Designing a minibinder against a DUF123 domain-containing protein

The target was the DUF123 domain-containing protein from a Desulfurococcaceae archaeon.

Target sequence: MPVGVHESLFSRESSQIFSYVLIVRCGDVAVELTRNRVFLSKGYYVYVGSANIKRPYLRVLRHLIKGSKKLKWHVDYLTEACEPVSALLCSGVHEKTLYEVLMNSDRMTPSIKGFGCSDYRRVHETHLFKFDVSVESLHEIIKYLTSILKMYCDKIEVFLS

Starting minibinder sequence: MSEEQKKLLEELLEIMLKLFVEFQKIVDINEDSLSPEMRKLYREFKKRMIKPIDEYLEEEEEQ

In silico complex, binder last:
Amino acid sequence: MPVGVHESLFSRESSQIFSYVLIVRCGDVAVELTRNRVFLSKGYYVYVGSANIKRPYLRVLRHLIKGSKKLKWHVDYLTEACEPVSALLCSGVHEKTLYEVLMNSDRMTPSIKGFGCSDYRRVHETHLFKFDVSVESLHEIIKYLTSILKMYCDKIEVFLS
Amino acid sequence: MSEEQKKLLEELLEIMLKLFVEFQKIVDINEDSLSPEMRKLYREFKKRMIKPIDEYLEEEEEQ
């Protein structure tokens, strides 16, 4: 049996970088953080994060489960106050790149300053973005995010849709 | 247990979690239709599902 038949499976990097975008649907809501209270207006929001752990799908799936979680990160308070509706897991790209892609999008605007970016103090404005209010379809949001991330990510996996 | 069997088991657990996320969406929309006892059971079940995930993620972050 020629070894070349299996080279693509074994020539993959032994370690891979994972990042994600989490889509939440919010009404007009106050998010009770540990030290302050922030207000979000009705709409779809997109959060950028990393999943550089052994099983990146576990971090993504955890964000899609509402309730009964130990509240640790800003994103945890967000998912309790809003409805997590989808996530896109991106392989091969650092969350810094996803952040830059979202910052340059004309379909989204930065939301609460300093949200979810303690690792990027004074470098990133926020990891939470509000999607254009004219968009009412989750499918359209997923389609748009996939289209702008596809040129950077080696693979995109969509959770919920 | 063989390495192939372990890999299959891990893939099955991943599938079960993906299905649970879909199921949760359906139940949460209809939660008001559940009896108080069934709502309590559902919330306890959800807690038991998420707890080992939280513990795994905490261990990963502690190195």

All structures and outcomes here were predicted by computer, and none was confirmed by experiment.

1. The first variant, D54E, reduced predicted binding. Asp54, on the binder's second helix, formed a salt bridge with the target's Arg62 and a hydrogen bond to the backbone of its Lys70. Glutamate kept both and also touched target Lys69, while the binder's Lys46 lost contact with target Ile65. Since the charge was the same, the extra side-chain length may have been a poorer fit, although the contacts did not settle the cause. The starting design remained the current lead.

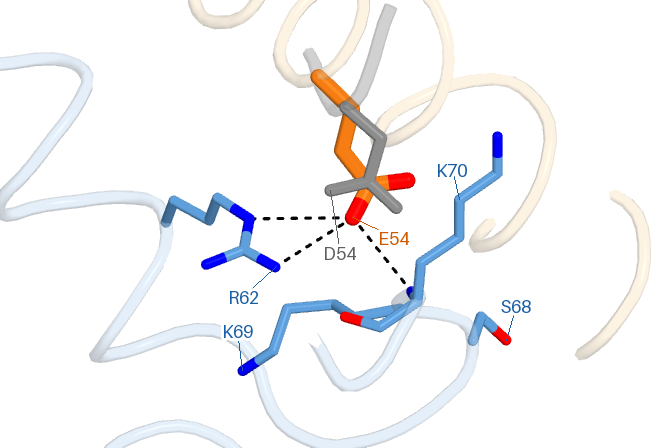
D54E is shown with the old side chain in gray, the new one in orange, and target residues Arg62, Ser68, Lys69 and Lys70 in blue. Each close-up shows one of several predicted models, with close polar atoms joined by dashes; the text counts only contacts that most of the models share.

2. With K46L, predicted binding was sharply reduced. Lys46, on the binder's second helix, had rested against the target's Ile65 and hydrogen-bonded to the backbone of its Lys66. Leucine offers a nonpolar surface but has no side-chain donor, so losing that bond was a plausible cause. The variant could not be placed reliably on the target, and the change was dropped.

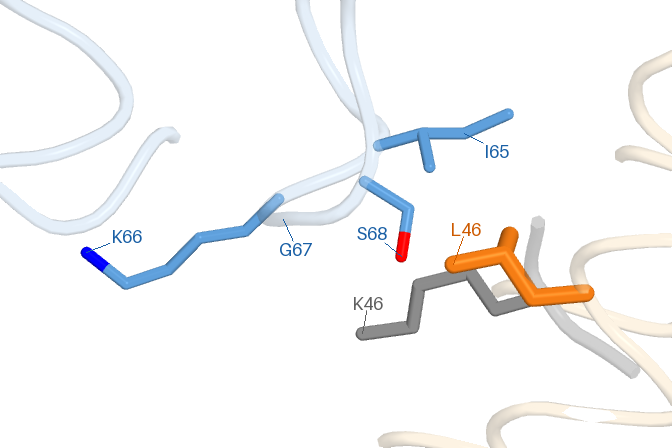
K46L is overlaid on the earlier design's pose, beside target residues Ile65, Lys66, Gly67 and Ser68.

3. K18S left predicted binding essentially unchanged. From the binder's first helix, Lys18 lay against target Leu61 and Phe159 and formed a salt bridge with target Glu157. The much shorter serine only grazed Leu61. Giving up those interactions cost little, which suggested that they contributed less than their appearance implied. With no gain, the current lead kept its lysine.

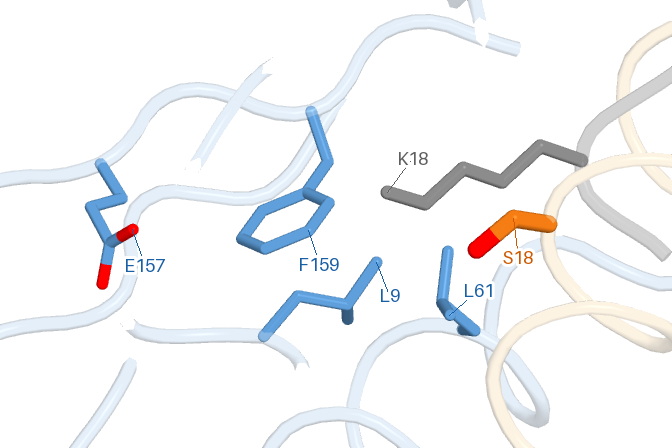
K18S appears with the target's Leu9, Leu61, Glu157 and Phe159.

4. The double change E14I/L57E made no appreciable difference to predicted binding. On the binder's first helix, Ile14 preserved the contact with target Tyr57 and removed a negative charge near target Glu157. On the second, Glu57 traded leucine's packing against target Arg59 and Arg62 for a salt bridge with Arg59. New hydrogen bonds also appeared from binder Glu10 and Tyr56. The changes could each have been neutral or could have offset one another, and neither was kept.

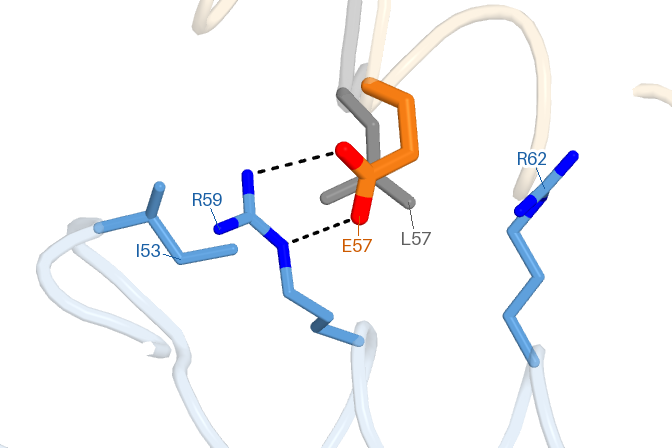
L57E is drawn next to target residues Ile53, Arg59 and Arg62.

5. Predicted binding was reduced by K18W/Y56Q. The pair put a bulky ring where binder Lys18 had met target Leu61 and Phe159, and removed the second-helix tyrosine that had leaned on target Arg55 and Leu58. The modelled complex was too uncertain to show new contacts. Crowding by tryptophan and loss of the tyrosine's broad surface were both possible explanations, and the variant was set aside.

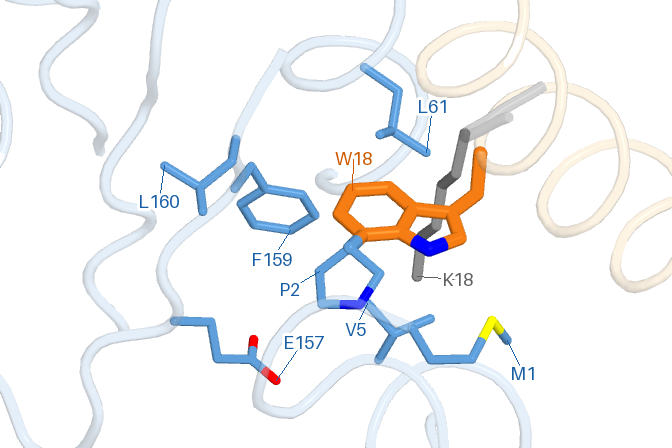
K18W is shown among target residues including Leu61, Glu157, Phe159 and Leu160.

6. E14I/V21M greatly reduced predicted binding. In the current lead, Glu14 touched target Tyr57, and Val21, farther along the first helix, nestled against target Leu64 and Leu160. No dependable arrangement emerged for the variant, which was discarded. Because E14I had been tolerated in variant 4, suspicion fell on methionine being too long for this hydrophobic patch, though V21M was not tested alone.

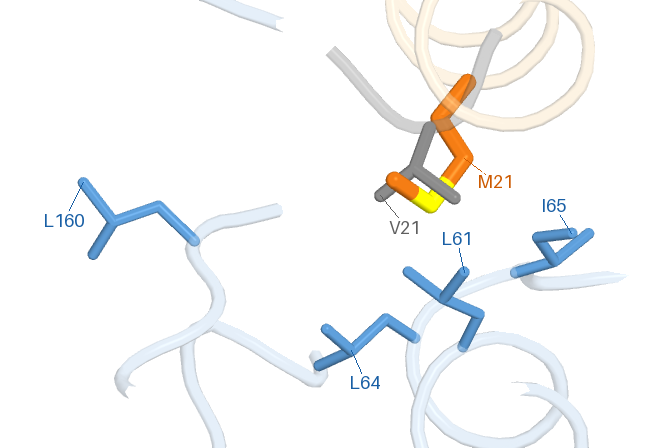
V21M is pictured with target residues Leu61, Leu64, Ile65 and Leu160.

7. K46Y brought a large reduction in predicted binding. Tyrosine can donate a hydrogen bond, but its rigid ring probably could not follow the binder lysine's path past target Ile65 to the backbone of target Lys66. The binder's position was too uncertain to check this. Together with K46L, the result pointed to a preference for a slender, flexible, positively charged side chain, and Lys46 stayed.

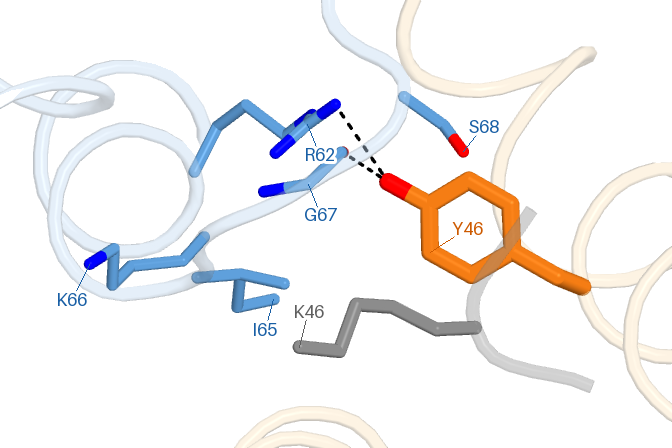
K46Y appears alongside the target's Arg62, Ile65, Lys66, Gly67 and Ser68.

8. For V21T/K47I, predicted binding was also strongly reduced. Threonine is about the size of valine, but it brought a hydroxyl to the binder position facing target Leu64 and Leu160. Lys47, on the binder's second helix, had only brushed target Ser68. A polar group in a greasy patch seemed the likelier problem, although with paired changes and no trustworthy structure, K47I could not be cleared. Neither change was retained.

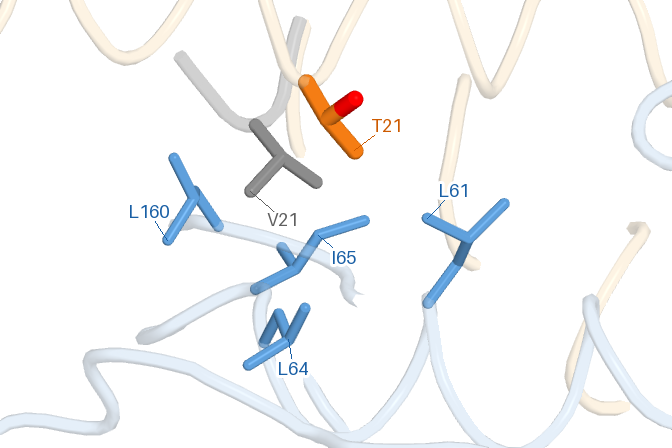
V21T is shown near Leu61, Leu64, Ile65 and Leu160 of the target.

9. D54W reduced predicted binding by a wide margin. It replaced the small binder acid that paired with target Arg62 and the backbone of target Lys70 with a large, uncharged ring. The prediction gave no reliable placement, so lost charge and added bulk could not be told apart. Along with D54E, this suggested that a short acid suited the site, and the starting design was still the current lead.

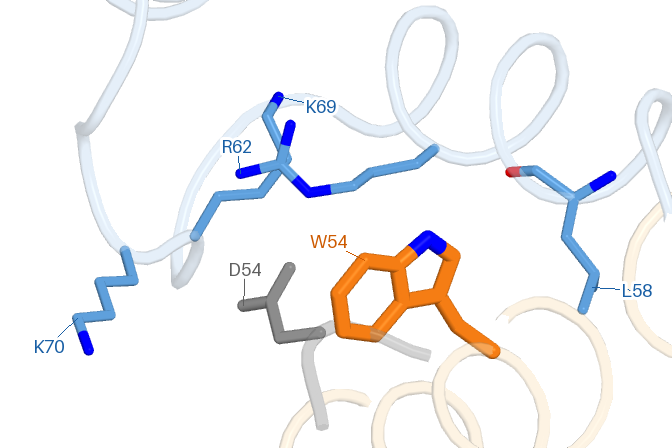
D54W is overlaid on the earlier design's pose, with target residues Leu58, Arg62, Lys69 and Lys70.

10. L17A improved predicted binding. Leu17, on the binder's first helix, had sat against target Leu61, and alanine maintained that contact with just a methyl group. Elsewhere, binder Lys46 stopped touching target Ile65, so the contacts offered no clear reason for the gain. One possibility was that the smaller side chain let the helix settle more comfortably against the target. This variant became the current lead.

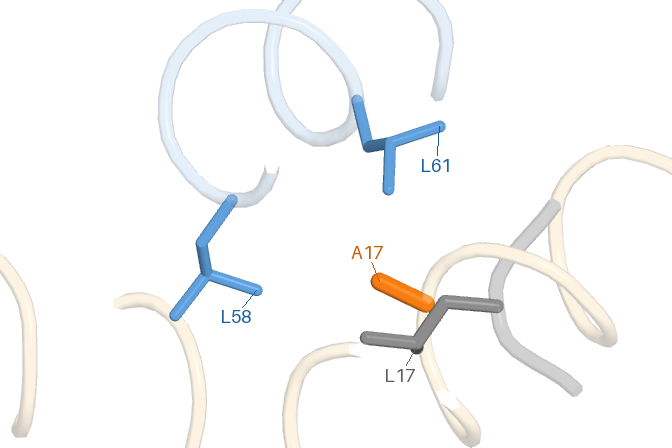
L17A is drawn with target residues Leu58 and Leu61.

11. Predicted binding stayed about the same with L57F. In the current lead, binder Leu57 lay against target Leu58, Arg59 and Arg62. Phenylalanine kept those neighbours and reached target Ile53 and Trp73 as well, while binder Asp28 gained a salt bridge with target Lys66. The site apparently had room for a ring, but a wider spread of contacts brought no benefit, and the change was not adopted.

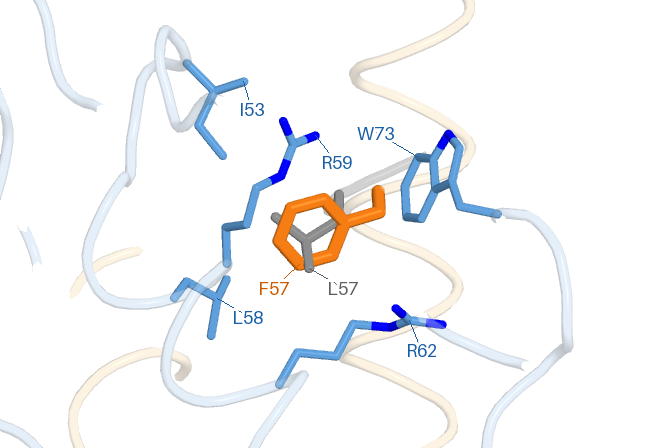
L57F is shown among the target's Ile53, Leu58, Arg59, Arg62 and Trp73.

12. I53F, in the binder's second helix, severely reduced predicted binding. The binder's Ile53 had been in contact with target Leu58, and the phenylalanine variant had no well-defined position on the target. Both side chains are hydrophobic, so size or shape was the likely issue: a flat ring may not fit where a compact, branched group does. The current lead kept isoleucine.

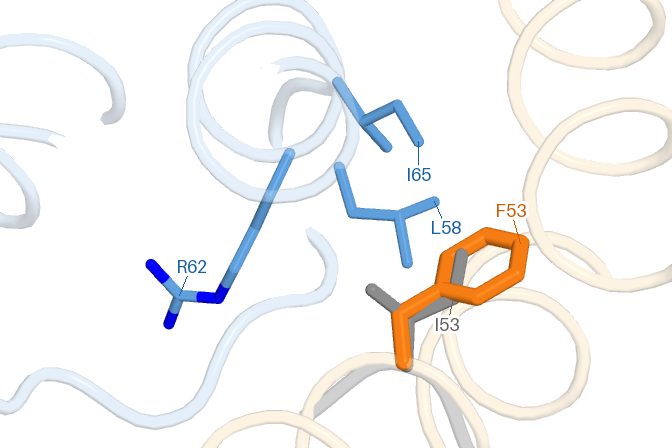
The binder's I53F change appears beside target residues Leu58, Arg62 and Ile65.

13. With E14V/R43D, predicted binding improved. In the current lead, binder Glu14 touched target Leu58 and formed a salt bridge with target Arg55, whereas valine lay against target Tyr57 and Leu58, a natural setting for a nonpolar group. On the binder's second helix, Arg43 had skimmed target Ser68, and aspartate made no lasting contact. Binder Leu13 and Lys18 gained interactions, while Glu10 lost its salt bridge with target Lys54. Better hydrophobic packing may have helped, as may less positive charge near a lysine-rich target loop. The effects were not separated, and both changes joined L17A in the current lead.

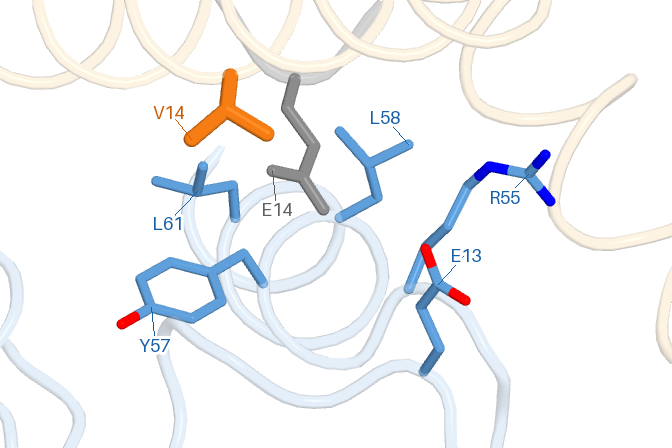
E14V is pictured with target residues including Arg55, Tyr57, Leu58 and Leu61.

14. D54N/L57Y led to a steep reduction in predicted binding. Asparagine kept roughly the size of binder Asp54 but lacked the charge for its salt bridge with target Arg62. Tyrosine placed a ring and a hydroxyl where binder Leu57 had met target Leu58, Arg59 and Arg62. The resulting complex was too uncertain to interpret. The earlier tolerance of phenylalanine at position 57 made the missing charge the stronger suspect, without ruling out the tyrosine. Both changes were dropped.

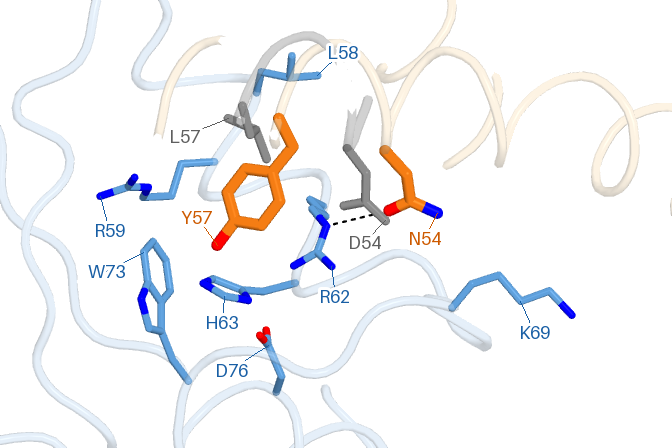
L57Y and D54N are shown with target residues including Leu58, Arg59, Arg62, Lys69 and Trp73.

15. Predicted binding was improved by E60D. Near the end of the binder's second helix, Glu60 had rested along the target loop of Ile53, Lys54 and Arg55. Aspartate kept that packing, along with the salt bridge and backbone hydrogen bond to Arg55, but gave up the hydrogen bond to Lys54. The contacts alone did not explain the gain, though a shorter, less flexible acid might cost less to hold in place. E60D was carried into the current lead.

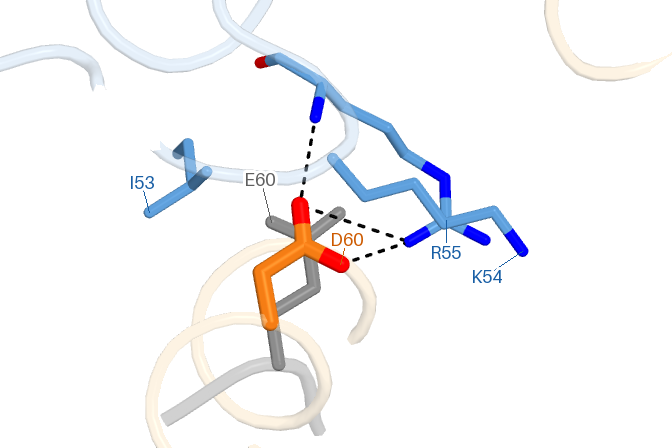
E60D is drawn beside the target's Ile53, Lys54 and Arg55.

16. R48N/M49I left predicted binding effectively unchanged. Both positions lay on the binder's second helix, where neither arginine nor asparagine at 48 engaged the target consistently. Met49 had pressed against target Ile65, which isoleucine scarcely reached, and binder Gln24 also lost its contact with that residue. Some loosening around Ile65 therefore seemed tolerable, but it offered no advantage, and the current lead stood.

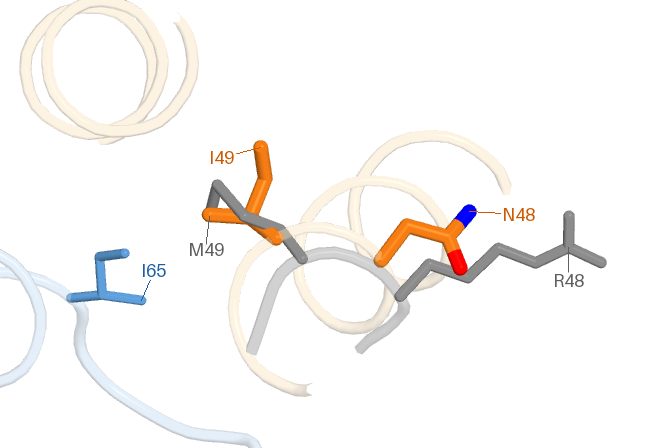
M49I and R48N are shown with target residue Ile65.

The best design overall was variant 15, which carried E14V/L17A/R43D/E60D. Its predicted binding was greatly improved over the starting design, and its interface was modelled with confidence.

Final sequence: MSEEQKKLLEELLVIMAKLFVEFQKIVDINEDSLSPEMRKLYDEFKKRMIKPIDEYLEEDEEQ

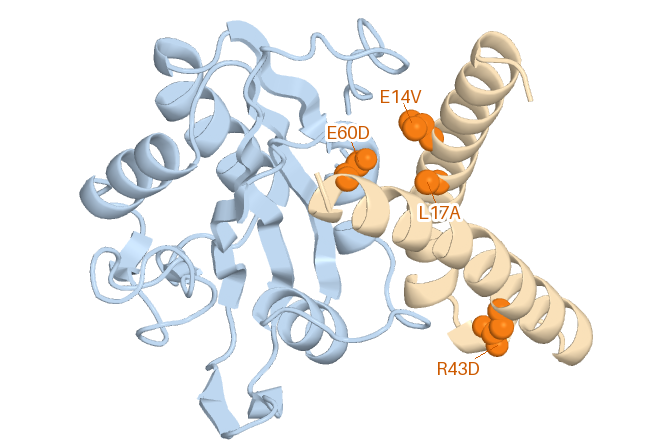
The whole final complex is shown with the target in pale blue, the binder in pale orange, and the side chains changed by E14V/L17A/R43D/E60D as orange spheres.

The predictions favored a binder that met this target's exposed hydrophobic residues with compact nonpolar side chains. On the binder's first helix, Val14 covered target Leu9, Tyr57 and Leu58, Ala17 faced target Leu61, and Val21 met target Leu64 and Leu160. On the second, Ile53 and Leu57 lay against target Leu58 and Arg62. Extra bulk was not rewarded: alanine outperformed leucine at 17, and phenylalanine was neutral at 57 and very costly at 53. Methionine and threonine at 21 also looked best avoided, although each was tried only alongside another change.

Around that core, the predictions favored short acids facing the target's arginines, with binder Asp54 paired to Arg62 and binder Asp60 to Arg55. Aspartate did better than glutamate at both positions, and both variants that removed the charge at 54 fared much worse. Binder Asp43 suited the same acidic theme, though its own contribution was unknown. The positive charge to preserve was binder Lys46, which reached the backbone of target Lys66 and tolerated neither leucine nor tyrosine. Binder positions 18, 48 and 49 looked more forgiving, accepting serine at 18 and the R48N/M49I pair with little effect on predicted binding.